Binder design against a Flavobacteriales DUF2262 domain-containing protein

The surface covered by the binder comprised a helix, a beta strand at the end of the target chain, and adjoining loops. The target was a DUF2262 domain-containing protein from Flavobacteriales, possibly a single domain of it, and the binder was a 72-residue minibinder. All structures and binding verdicts here came from computation, and none from experiment.

Target sequence: MKTKRNKHQVLTKFGEILFEEYEFQNEWIAKIPDDNYEISFIIENKIDWDLIKQIVEELIDKKKNLTEIAESVLIPFYKSIFNNEYQEREGYFELICIEIKKYDGNYENFKCEINLCFAIHSKTNFVMDPYATYSCTFLKEYYNYVLAKVEREI

Starting design: DNITLSADGKKVTIPQADIVRQMLELHKDGTITLTYTLKDGKKIEVTFDSDNPAKPIEPKDGEVKVKVKSAN

Here is the predicted structure of the unmutated complex.
């Protein structure tokens, strides 16, 4: 017997985004069209899908800026943990997922806590820190995202 | 490989293989806390001062302030 996942399609200004409910992970997860990252949020009994749409649209719109800020701190964070091999191996961070950890408000005015998760790679095909996930937590209140936490976890 | 931390002329060496989590927190008072969690549950906390608390600071090479906190 197959277990089918619940699905919810969100029509955004960037296209249709299909969220699927992953009960074991306790998350709704959507792959972002024409890109390699996912957006996720925690399963709740009642979901305000209009609010989710607005959060998702803003995250896609600001993805480049948020990842640039995240990279600017992840590089020195990496160097503080390891020696200075990042430049020598032409390292870069690949965004894997944006996790919406907490959110509140409505589609016109919301607050959220988001976690950008990255893997680190080398352009020379050397595997850099292959079992670690790097992440940056941003808090959005009113108009701005403020970086609150940077983390490396195996 | 090892991570070497310096505080007040003393060095603390942490084998990278013992580290399961590193976390950096940015506080409103202008301090930055970097926490190393080891596989035995021990945590080693490193504290930075920042002139700009809204922006992360780059640690200087070979200089990191260390404060060790017991988990218990």
């Amino acid at each position: 017997m197959k277990t089918k996942r619940n699905k919810h399609q969100v029509l955004t200004k960037f296209g249709e985004i299909l969220f699927e409910e992953y009960e074991f992970q306790n998350e709704w997860i959507a792959k972002i069209p024409d890109d390699n990252y996912e957006i996720s949020f925690i399963i709740e009994n009642k979901i305000d899908w209009d609010l989710i749409k607005q959060i998702v649209e803003e995250l896609i719109d600001k993805k480049k800026n948020l990842t640039e800020i995240a990279e600017s701190v992840l590089i020195p964070f990496y160097k503080s943990i390891f020696n200075n091999e990042y430049q020598e191996r032409e390292g870069y961070f690949e965004l894997i997922c944006i996790e919406i950890k907490k959110y509140d408000g409505n589609y016109e005015n919301f607050k959220c806590e988001i976690n950008l998760c990255f893997a680190i790679h080398s352009k020379t095909n050397f595997v850099m820190d292959p079992y670690a996930t790097y992440s940056c937590t941003f808090l959005k209140e009113y108009y701005n995202y403020v970086l609150a936490k940077v983390e490396r976890e195996i | 490989d090892n991570i070497t931390l310096s505080a007040d002329g003393k060095k603390v060496t942490i084998p990278q293989a013992d580290i399961v989590r590193q976390m950096l927190e940015l506080h409103k008072d202008g301090t930055i806390t970097l926490t190393y969690t080891l596989k035995d549950g021990k945590k080693i906390e490193v504290t930075f001062d920042s002139d700009n608390p809204a922006k992360p600071i780059e640690p200087k090479d070979g200089e990191v302030k260390v404060k060790v906190k017991s988990a218990n």

Each step made substitutions in the working design, the best binder up to that point, and was compared with it.

Step 1. The substitutions p.Val20Tyr/p.Leu24Val lay in the binder's third strand. The starting design had no reliable placement on the target, so neither old residue had known partners. Predicted binding was reduced, and the pair was dropped. The variant was also unplaced, leaving no contacts to explain the result.

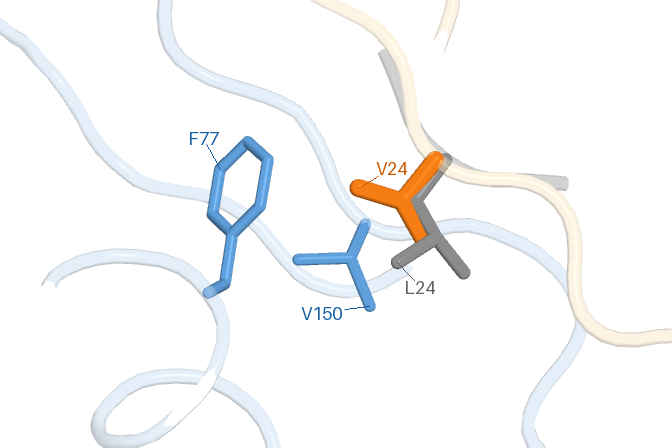
The p.Leu24Val site near target Phe77 and Val150, with the old side chain gray, the new one orange and target residues blue. In every panel, a dashed line is a polar contact in that particular model; a bond that most other predictions lack is treated as absent in the text.

Step 2. In the same strand, p.Val20Ile/p.Glu25Leu replaced residues with no established contacts. The predicted effect was negative, and the starting design stayed. Added hydrophobicity had not settled the docking.

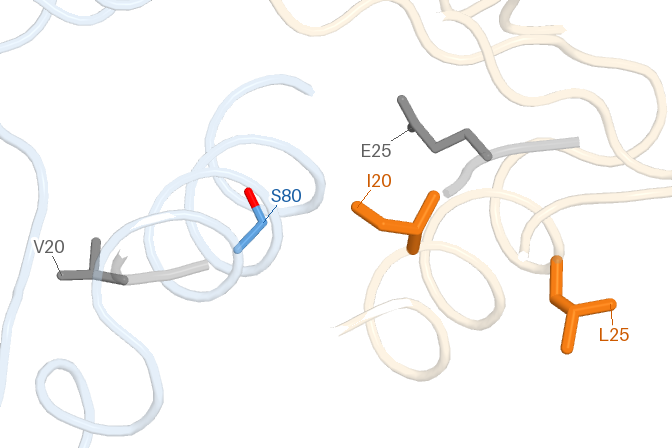
The p.Val20Ile/p.Glu25Leu sites with target Ser80, the old binder overlaid on the new pose.

Step 3. The substitution p.Glu58Asn neutralized a loop residue with no known partner. It was expected to help, and the variant became the working design. The binder now docked credibly, with Asn58 hydrogen-bonded to target Asn144. An amide both donates and accepts hydrogen bonds, which may have suited this polar neighbor.

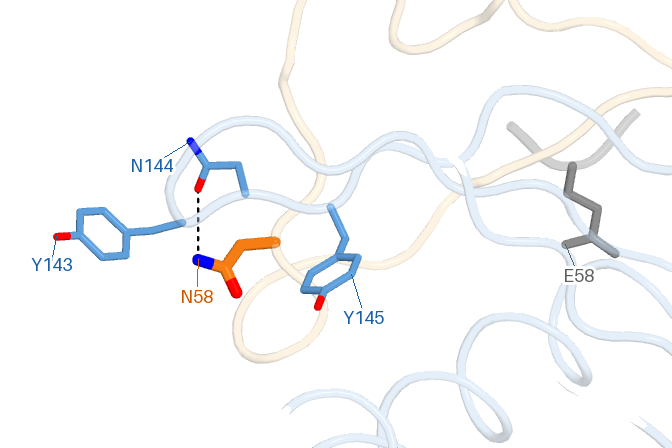
The p.Glu58Asn site with target Tyr143, Asn144 and Tyr145, the old binder overlaid on the new pose.

Step 4. With p.Ile19Phe, a ring replaced a loop side chain that grazed target Arg152 and Ile154. Predicted binding was reduced, so Ile19 stayed. The docking became uncertain, perhaps because the ring needed more room.

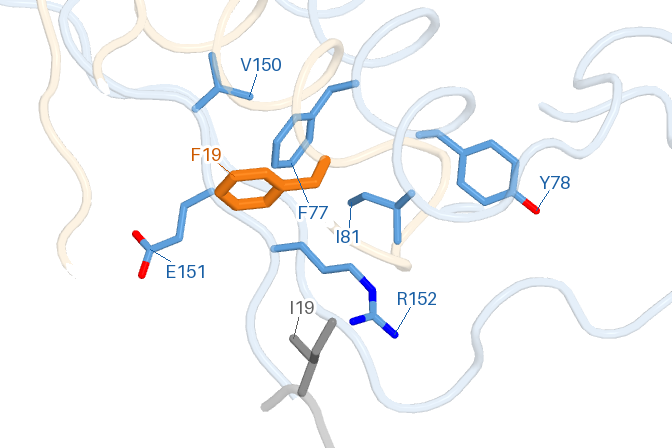
The p.Ile19Phe variant overlaid on the earlier pose, near target Phe77, Ile81 and Arg152.

Step 5. The pair p.Lys60Ile/p.Gly62Val altered a loop in which Lys60 brushed target Asn65 and Gly62 had no lasting partner. The predicted effect was strongly negative, and both were discarded. No dependable pose remained. Beta-branched residues restrict the backbone and may have distorted the loop.

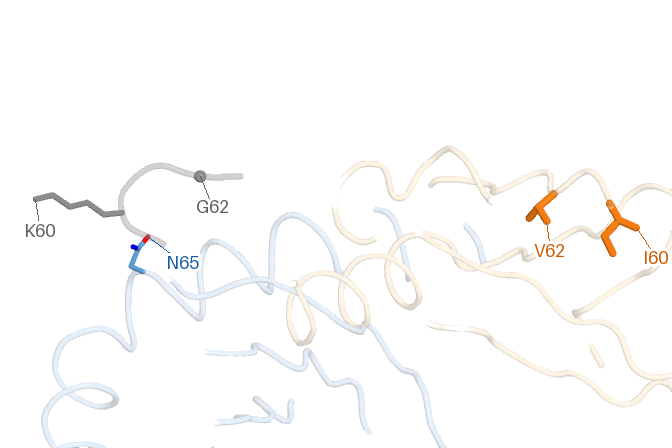
The p.Lys60Ile/p.Gly62Val variant overlaid on the earlier pose, with target Asn65.

Step 6. Next came p.Thr4Ile/p.Gln22Val. Thr4, in the first strand, made no consistent contact, while Gln22, in the third, lay against target Phe77 and Ile81 and paired its backbone with target Arg152. The combination was expected to hurt and was set aside. The binder lost its defined placement, and neither substitution could be singled out.

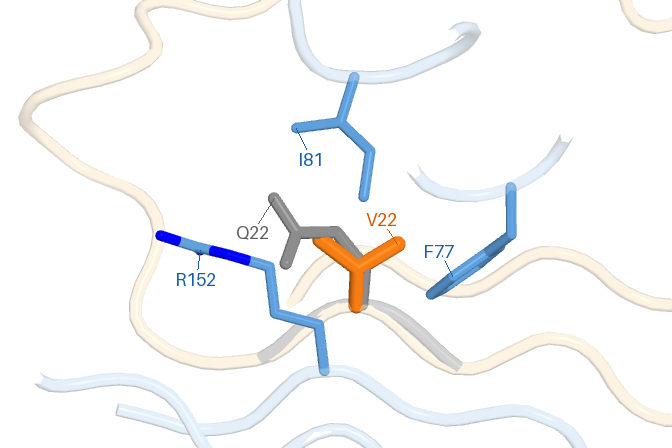
The p.Gln22Val site with target Phe77, Ile81 and Arg152.

Step 7. In p.Glu25Thr/p.Pro59Met, Glu25 had rested on target Lys149. Loop residue Pro59 had touched target Asn65, Leu66, Ile69 and Tyr145, with a backbone hydrogen bond to Asn65. Predicted binding was greatly reduced, and the working design stood. The variant could not be placed reliably, plausibly for want of proline's rigidity or the charge beside the lysine.

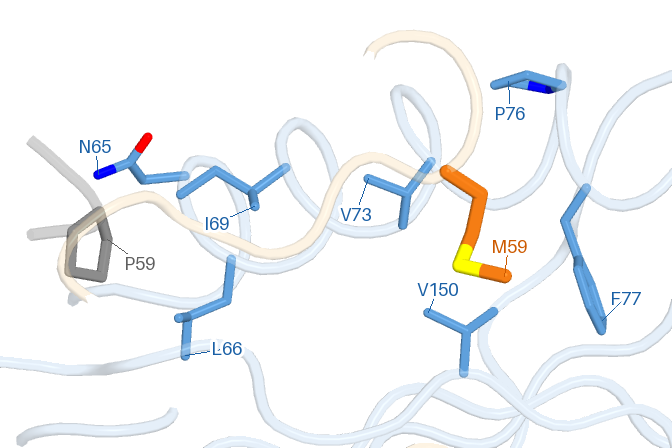
The p.Pro59Met variant overlaid on the earlier pose, near target Asn65, Leu66 and Ile69.

Step 8. The substitution p.Gln16Glu charged a loop residue that leaned on target Ile81 and Phe82 and hydrogen-bonded to the Ile81 backbone. Predicted binding was essentially unchanged, and Gln16 was retained. The pose shifted and Glu16 only skimmed Ile81, suggesting that the glutamine's contacts were dispensable at this stage.

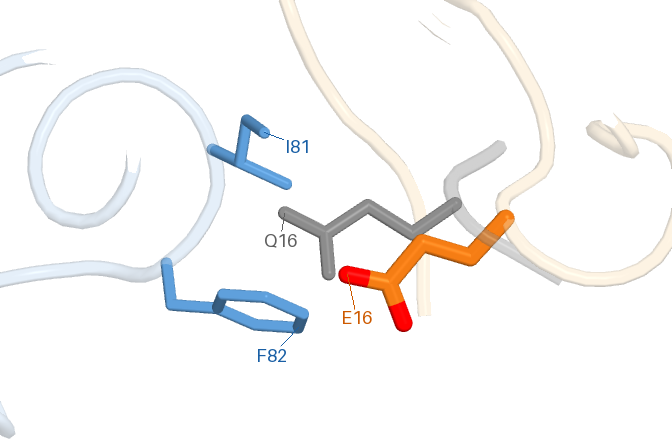
The p.Gln16Glu site with target Ile81 and Phe82.

Step 9. The pair p.Glu25Asp/p.Gly62Leu shortened the side chain resting on target Lys149 and enlarged a loop glycine without steady contacts. The predicted effect was negative, so neither was kept. The docking was unresolved. Since the charge survived, lost reach or lost loop flexibility may have been responsible.

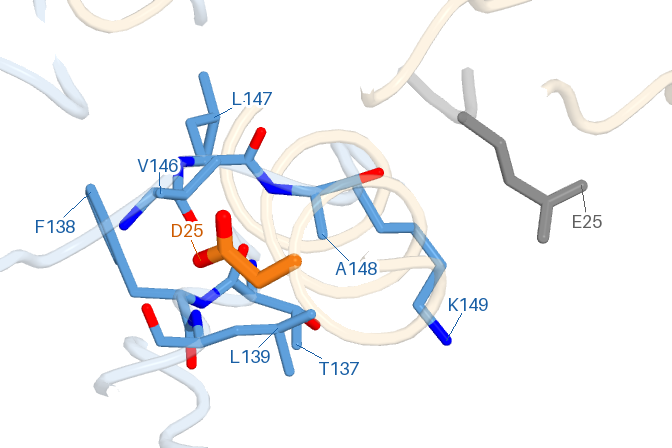
The p.Glu25Asp variant overlaid on the earlier pose, near target Leu147, Ala148 and Lys149.

Step 10. In p.Gln16Arg/p.Leu26Phe, Gln16 had engaged target Ile81 and Phe82, and third-strand Leu26 had met target Ala148 through packing and backbone pairing. Predicted binding was improved, and both entered the working design. Arg16 preserved the glutamine's contacts, including the backbone hydrogen bond, while Phe26 additionally reached target Leu147 and Val150. Broader hydrophobic coverage was a possible reason, though neither substitution was tested alone.

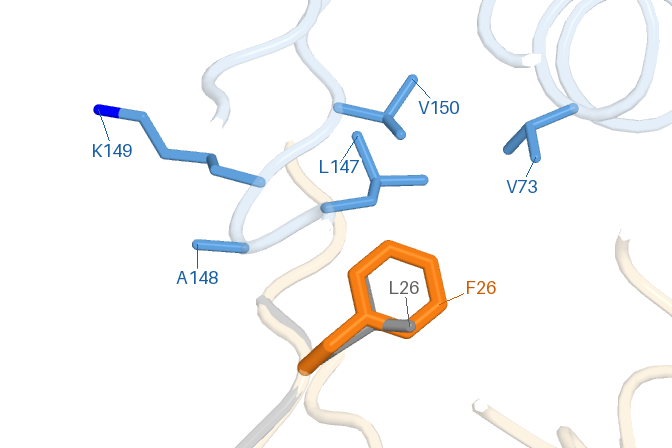
The p.Leu26Phe site with target Leu147, Ala148 and Val150.

Step 11. The substitution p.Tyr36Phe removed the hydroxyl from a fourth-strand residue in glancing contact with target Ser80 and Ile81. It was expected to hurt and was rejected. Phe36 held no regular contact, and binder Arg16 left target Phe82, so the hydroxyl may have helped organize this edge of the interface.

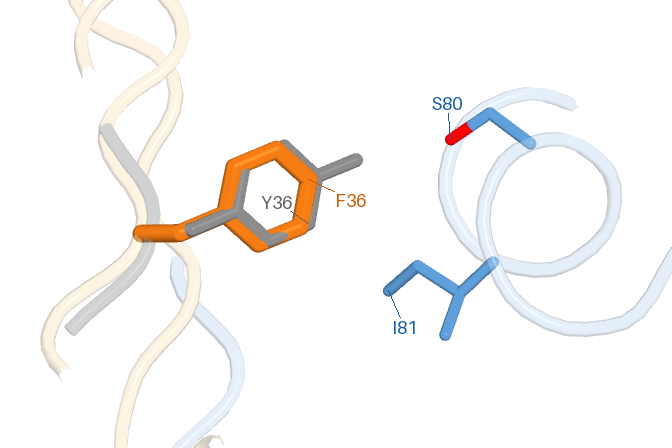
The p.Tyr36Phe site with target Ser80 and Ile81.

Step 12. With p.Phe26His/p.Pro56Ile, the residues replaced were the ring covering target Leu147, Ala148 and Val150 and a loop proline with no stable partner. The predicted effect was strongly negative, and the pair was abandoned. No trustworthy pose emerged. Polar histidine may have suited that nonpolar patch poorly, or the loop may have needed proline.

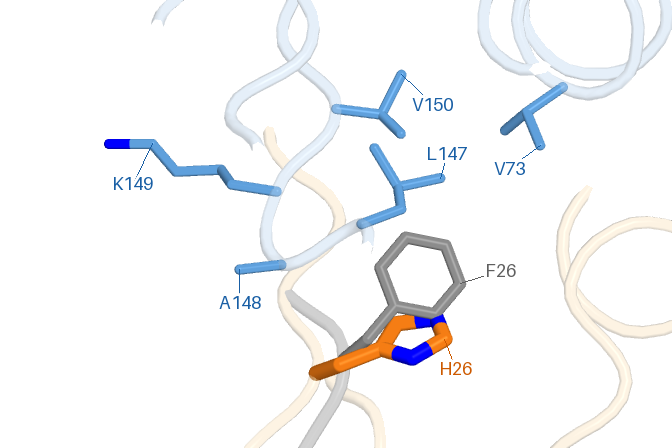
The p.Phe26His site with target Leu147, Ala148 and Val150.

Step 13. The pair p.Val20Thr/p.Leu24Val changed residues whose backbones paired with target Ile154 and Val150, respectively. Leu24 also packed against target Phe77 and Val150. Predicted binding was reduced, and the working design was left as it was. The backbone bonds survived a shift in pose, but Val24 no longer packed against Val150. Shorter reach, or threonine's polarity, could account for the loss.

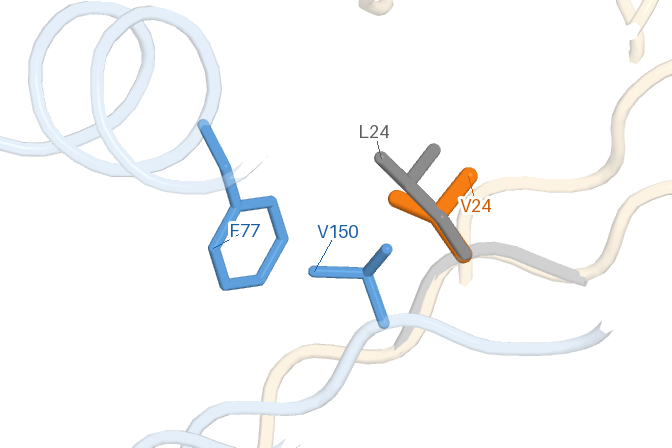
The p.Leu24Val site with target Phe77 and Val150.

Step 14. In p.Phe26Ile/p.Asp61Thr, Phe26 had covered target Leu147, Ala148 and Val150, while loop residue Asp61 had no persistent contact. The predicted effect was positive, and both were carried forward. Ile26 gave up Val150 but kept its other contacts, and Thr61 found no steady partner. The pose shifted, bringing binder Ile57 onto target Pro76 and Phe77 as binder Leu24 left Phe77. This reseating against the helix may have outweighed the lost packing.

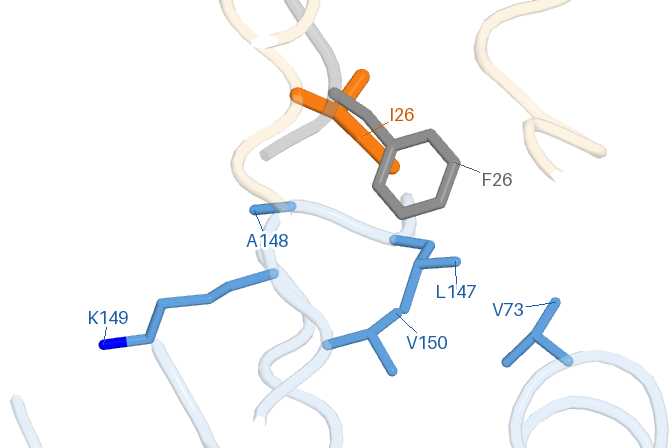
The p.Phe26Ile site with target Leu147, Ala148 and Val150.

Step 15. The pair p.Gln22Val/p.Ile57Leu changed residues facing the target helix, where Gln22 touched Phe77 and Ile81, and Ile57 touched Pro76 and Phe77. Predicted binding was greatly improved, making this the working design. Val22 kept the glutamine's contacts, including backbone pairing with target Arg152, and Leu57 extended to target Val73. Binder Ile3 and Pro56 gained packing against target Ile81 and Val73, respectively, and the binder's Pro59 backbone hydrogen-bonded to target Lys79. A closer nonpolar fit was the likely reason, although Val22 had also been in the unfavorable pair of step 6, and its own share remained unknown.

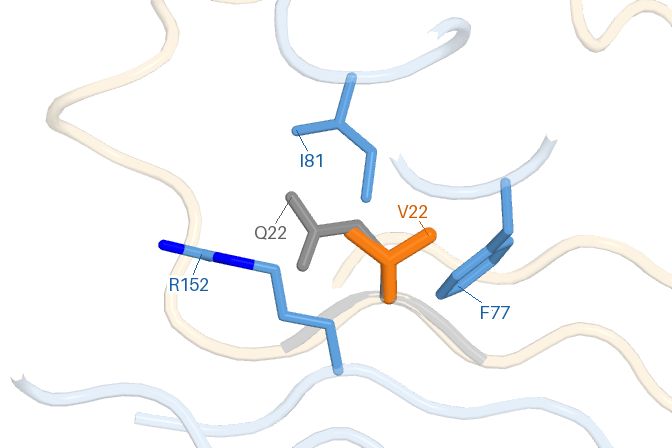
The p.Gln22Val site with target Phe77, Ile81 and Arg152.

Step 16. The substitution p.Ala54Tyr enlarged a loop residue with no regular target contact. It was expected to hurt badly and was not adopted. Tyr54 reached target Val73, but binder Pro56 lost that partner, Pro59 lost its bond to target Lys79, and binder Arg21 stopped packing against target Glu153. The ring apparently displaced a better arrangement.

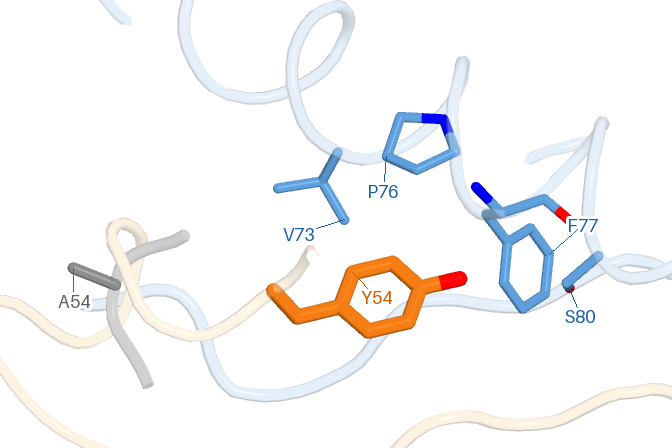
The p.Ala54Tyr site with target Val73, Pro76 and Phe77, the old binder overlaid on the new pose.

Step 17. In p.Asn2Ser/p.Ile26Phe, first-strand Asn2 had no steady partner, and Ile26 lay against target Leu147 and Ala148. Predicted binding was sharply reduced, so both were dropped. Ser2 remained unengaged and Phe26 regained target Val150, but binder Pro56 and Leu57 left target Val73, and the bond to target Lys79 disappeared. The ring may have favored a seating that no longer suited the loop.

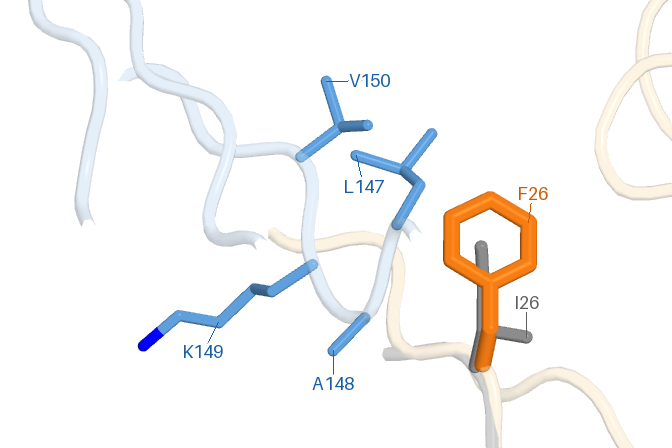
The p.Ile26Phe site with target Leu147, Ala148 and Val150.

Step 18. The pair p.Arg21Lys/p.Thr61Asp altered a third-strand arginine that packed against target Glu151 and Glu153, formed a salt bridge with Glu151 and lay near the like charge of target Lys149. Thr61 by now grazed target Lys79 and Ser80. The predicted effect was strongly negative, and neither was retained. Lys21 kept the packing and salt bridge, while Asp61 lost touch. Binder Met23 gained target Glu151, and binder Pro53 replaced Pro56 on target Val73, but Pro59 lost its hydrogen bond. Loop rearrangement seemed a likelier cause than lost charge pairing.

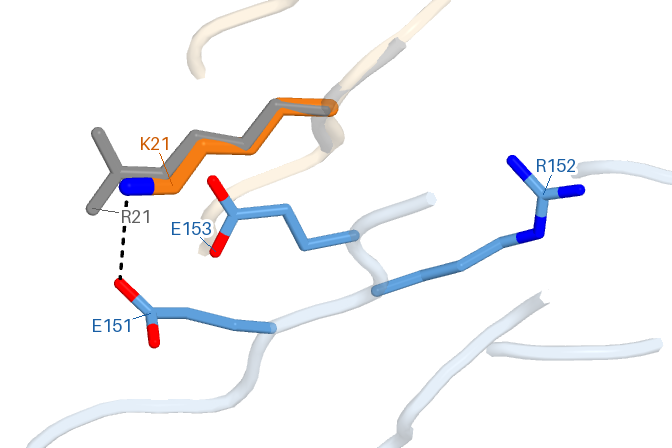
The p.Arg21Lys site with target Glu151, Arg152 and Glu153.

Step 19. The pair p.Ile26Phe/p.Ala54Tyr put rings in place of the isoleucine on target Leu147 and Ala148 and the unengaged loop alanine. It was expected to hurt severely and was discarded. Phe26 spread across target Leu147 through Val150, Tyr54 touched target Val73 and Pro76 and hydrogen-bonded to the Val73 backbone, and binder Leu24 regained target Phe77. These gains apparently could not offset binder Leu57 leaving Val73 and Pro59 losing target Lys79.

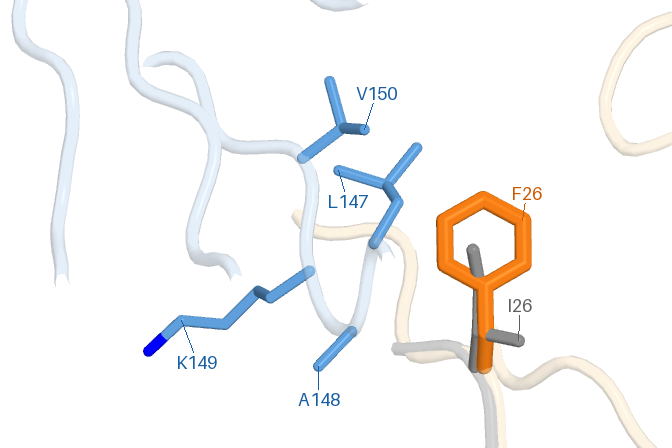
The p.Ile26Phe site with target Leu147, Ala148, Lys149 and Val150.

The best design came from step 15 and differed from the start by p.Gln16Arg/p.Gln22Val/p.Leu26Ile/p.Ile57Leu/p.Glu58Asn/p.Asp61Thr. Its predicted binding was greatly improved, and its interface was modelled with confidence.

Final design: DNITLSADGKKVTIPRADIVRVMLEIHKDGTITLTYTLKDGKKIEVTFDSDNPAKPLNPKTGEVKVKVKSAN

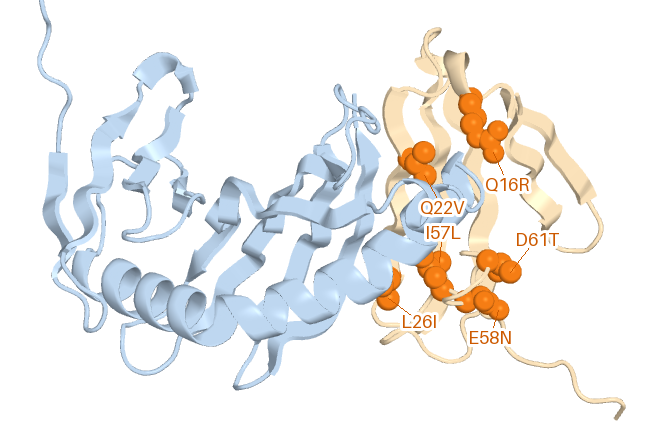
The final complex, with the target pale blue, the binder pale orange and side chains that differ from the start as orange spheres.

The predictions favored a binder that paired edge to edge with the target's terminal strand, with binder Val20, Val22, Leu24 and Ile26 bonding through their backbones to target Ile154, Arg152, Val150 and Ala148. Those positions suited aliphatic side chains. Longer side chains served the charged residues nearby, with binder Arg21 and Lys28 forming salt bridges to target Glu151 and Glu141, and binder Met23 and Glu25 resting on target Lys149.

On the target helix, the models favored nonpolar packing by binder Ile3, Val22, Pro56 and Leu57 across Val73, Pro76, Phe77 and Ile81. Binder Arg16 added hydrogen bonds to target Ile81 and Asn83. Asn58 and Tyr36 were each preferred in a single-substitution comparison, although neither was among the final contacts.

The predictions argued against phenylalanine at binder position 19, tyrosine at 54 and, less certainly, replacing the loop's prolines or Gly62 or restoring Phe26 once the loop had settled. Above all, they favored preserving the loop's hold on target Val73 and Lys79, since every later variant that disturbed it had much weaker predicted binding, whatever contacts it gained.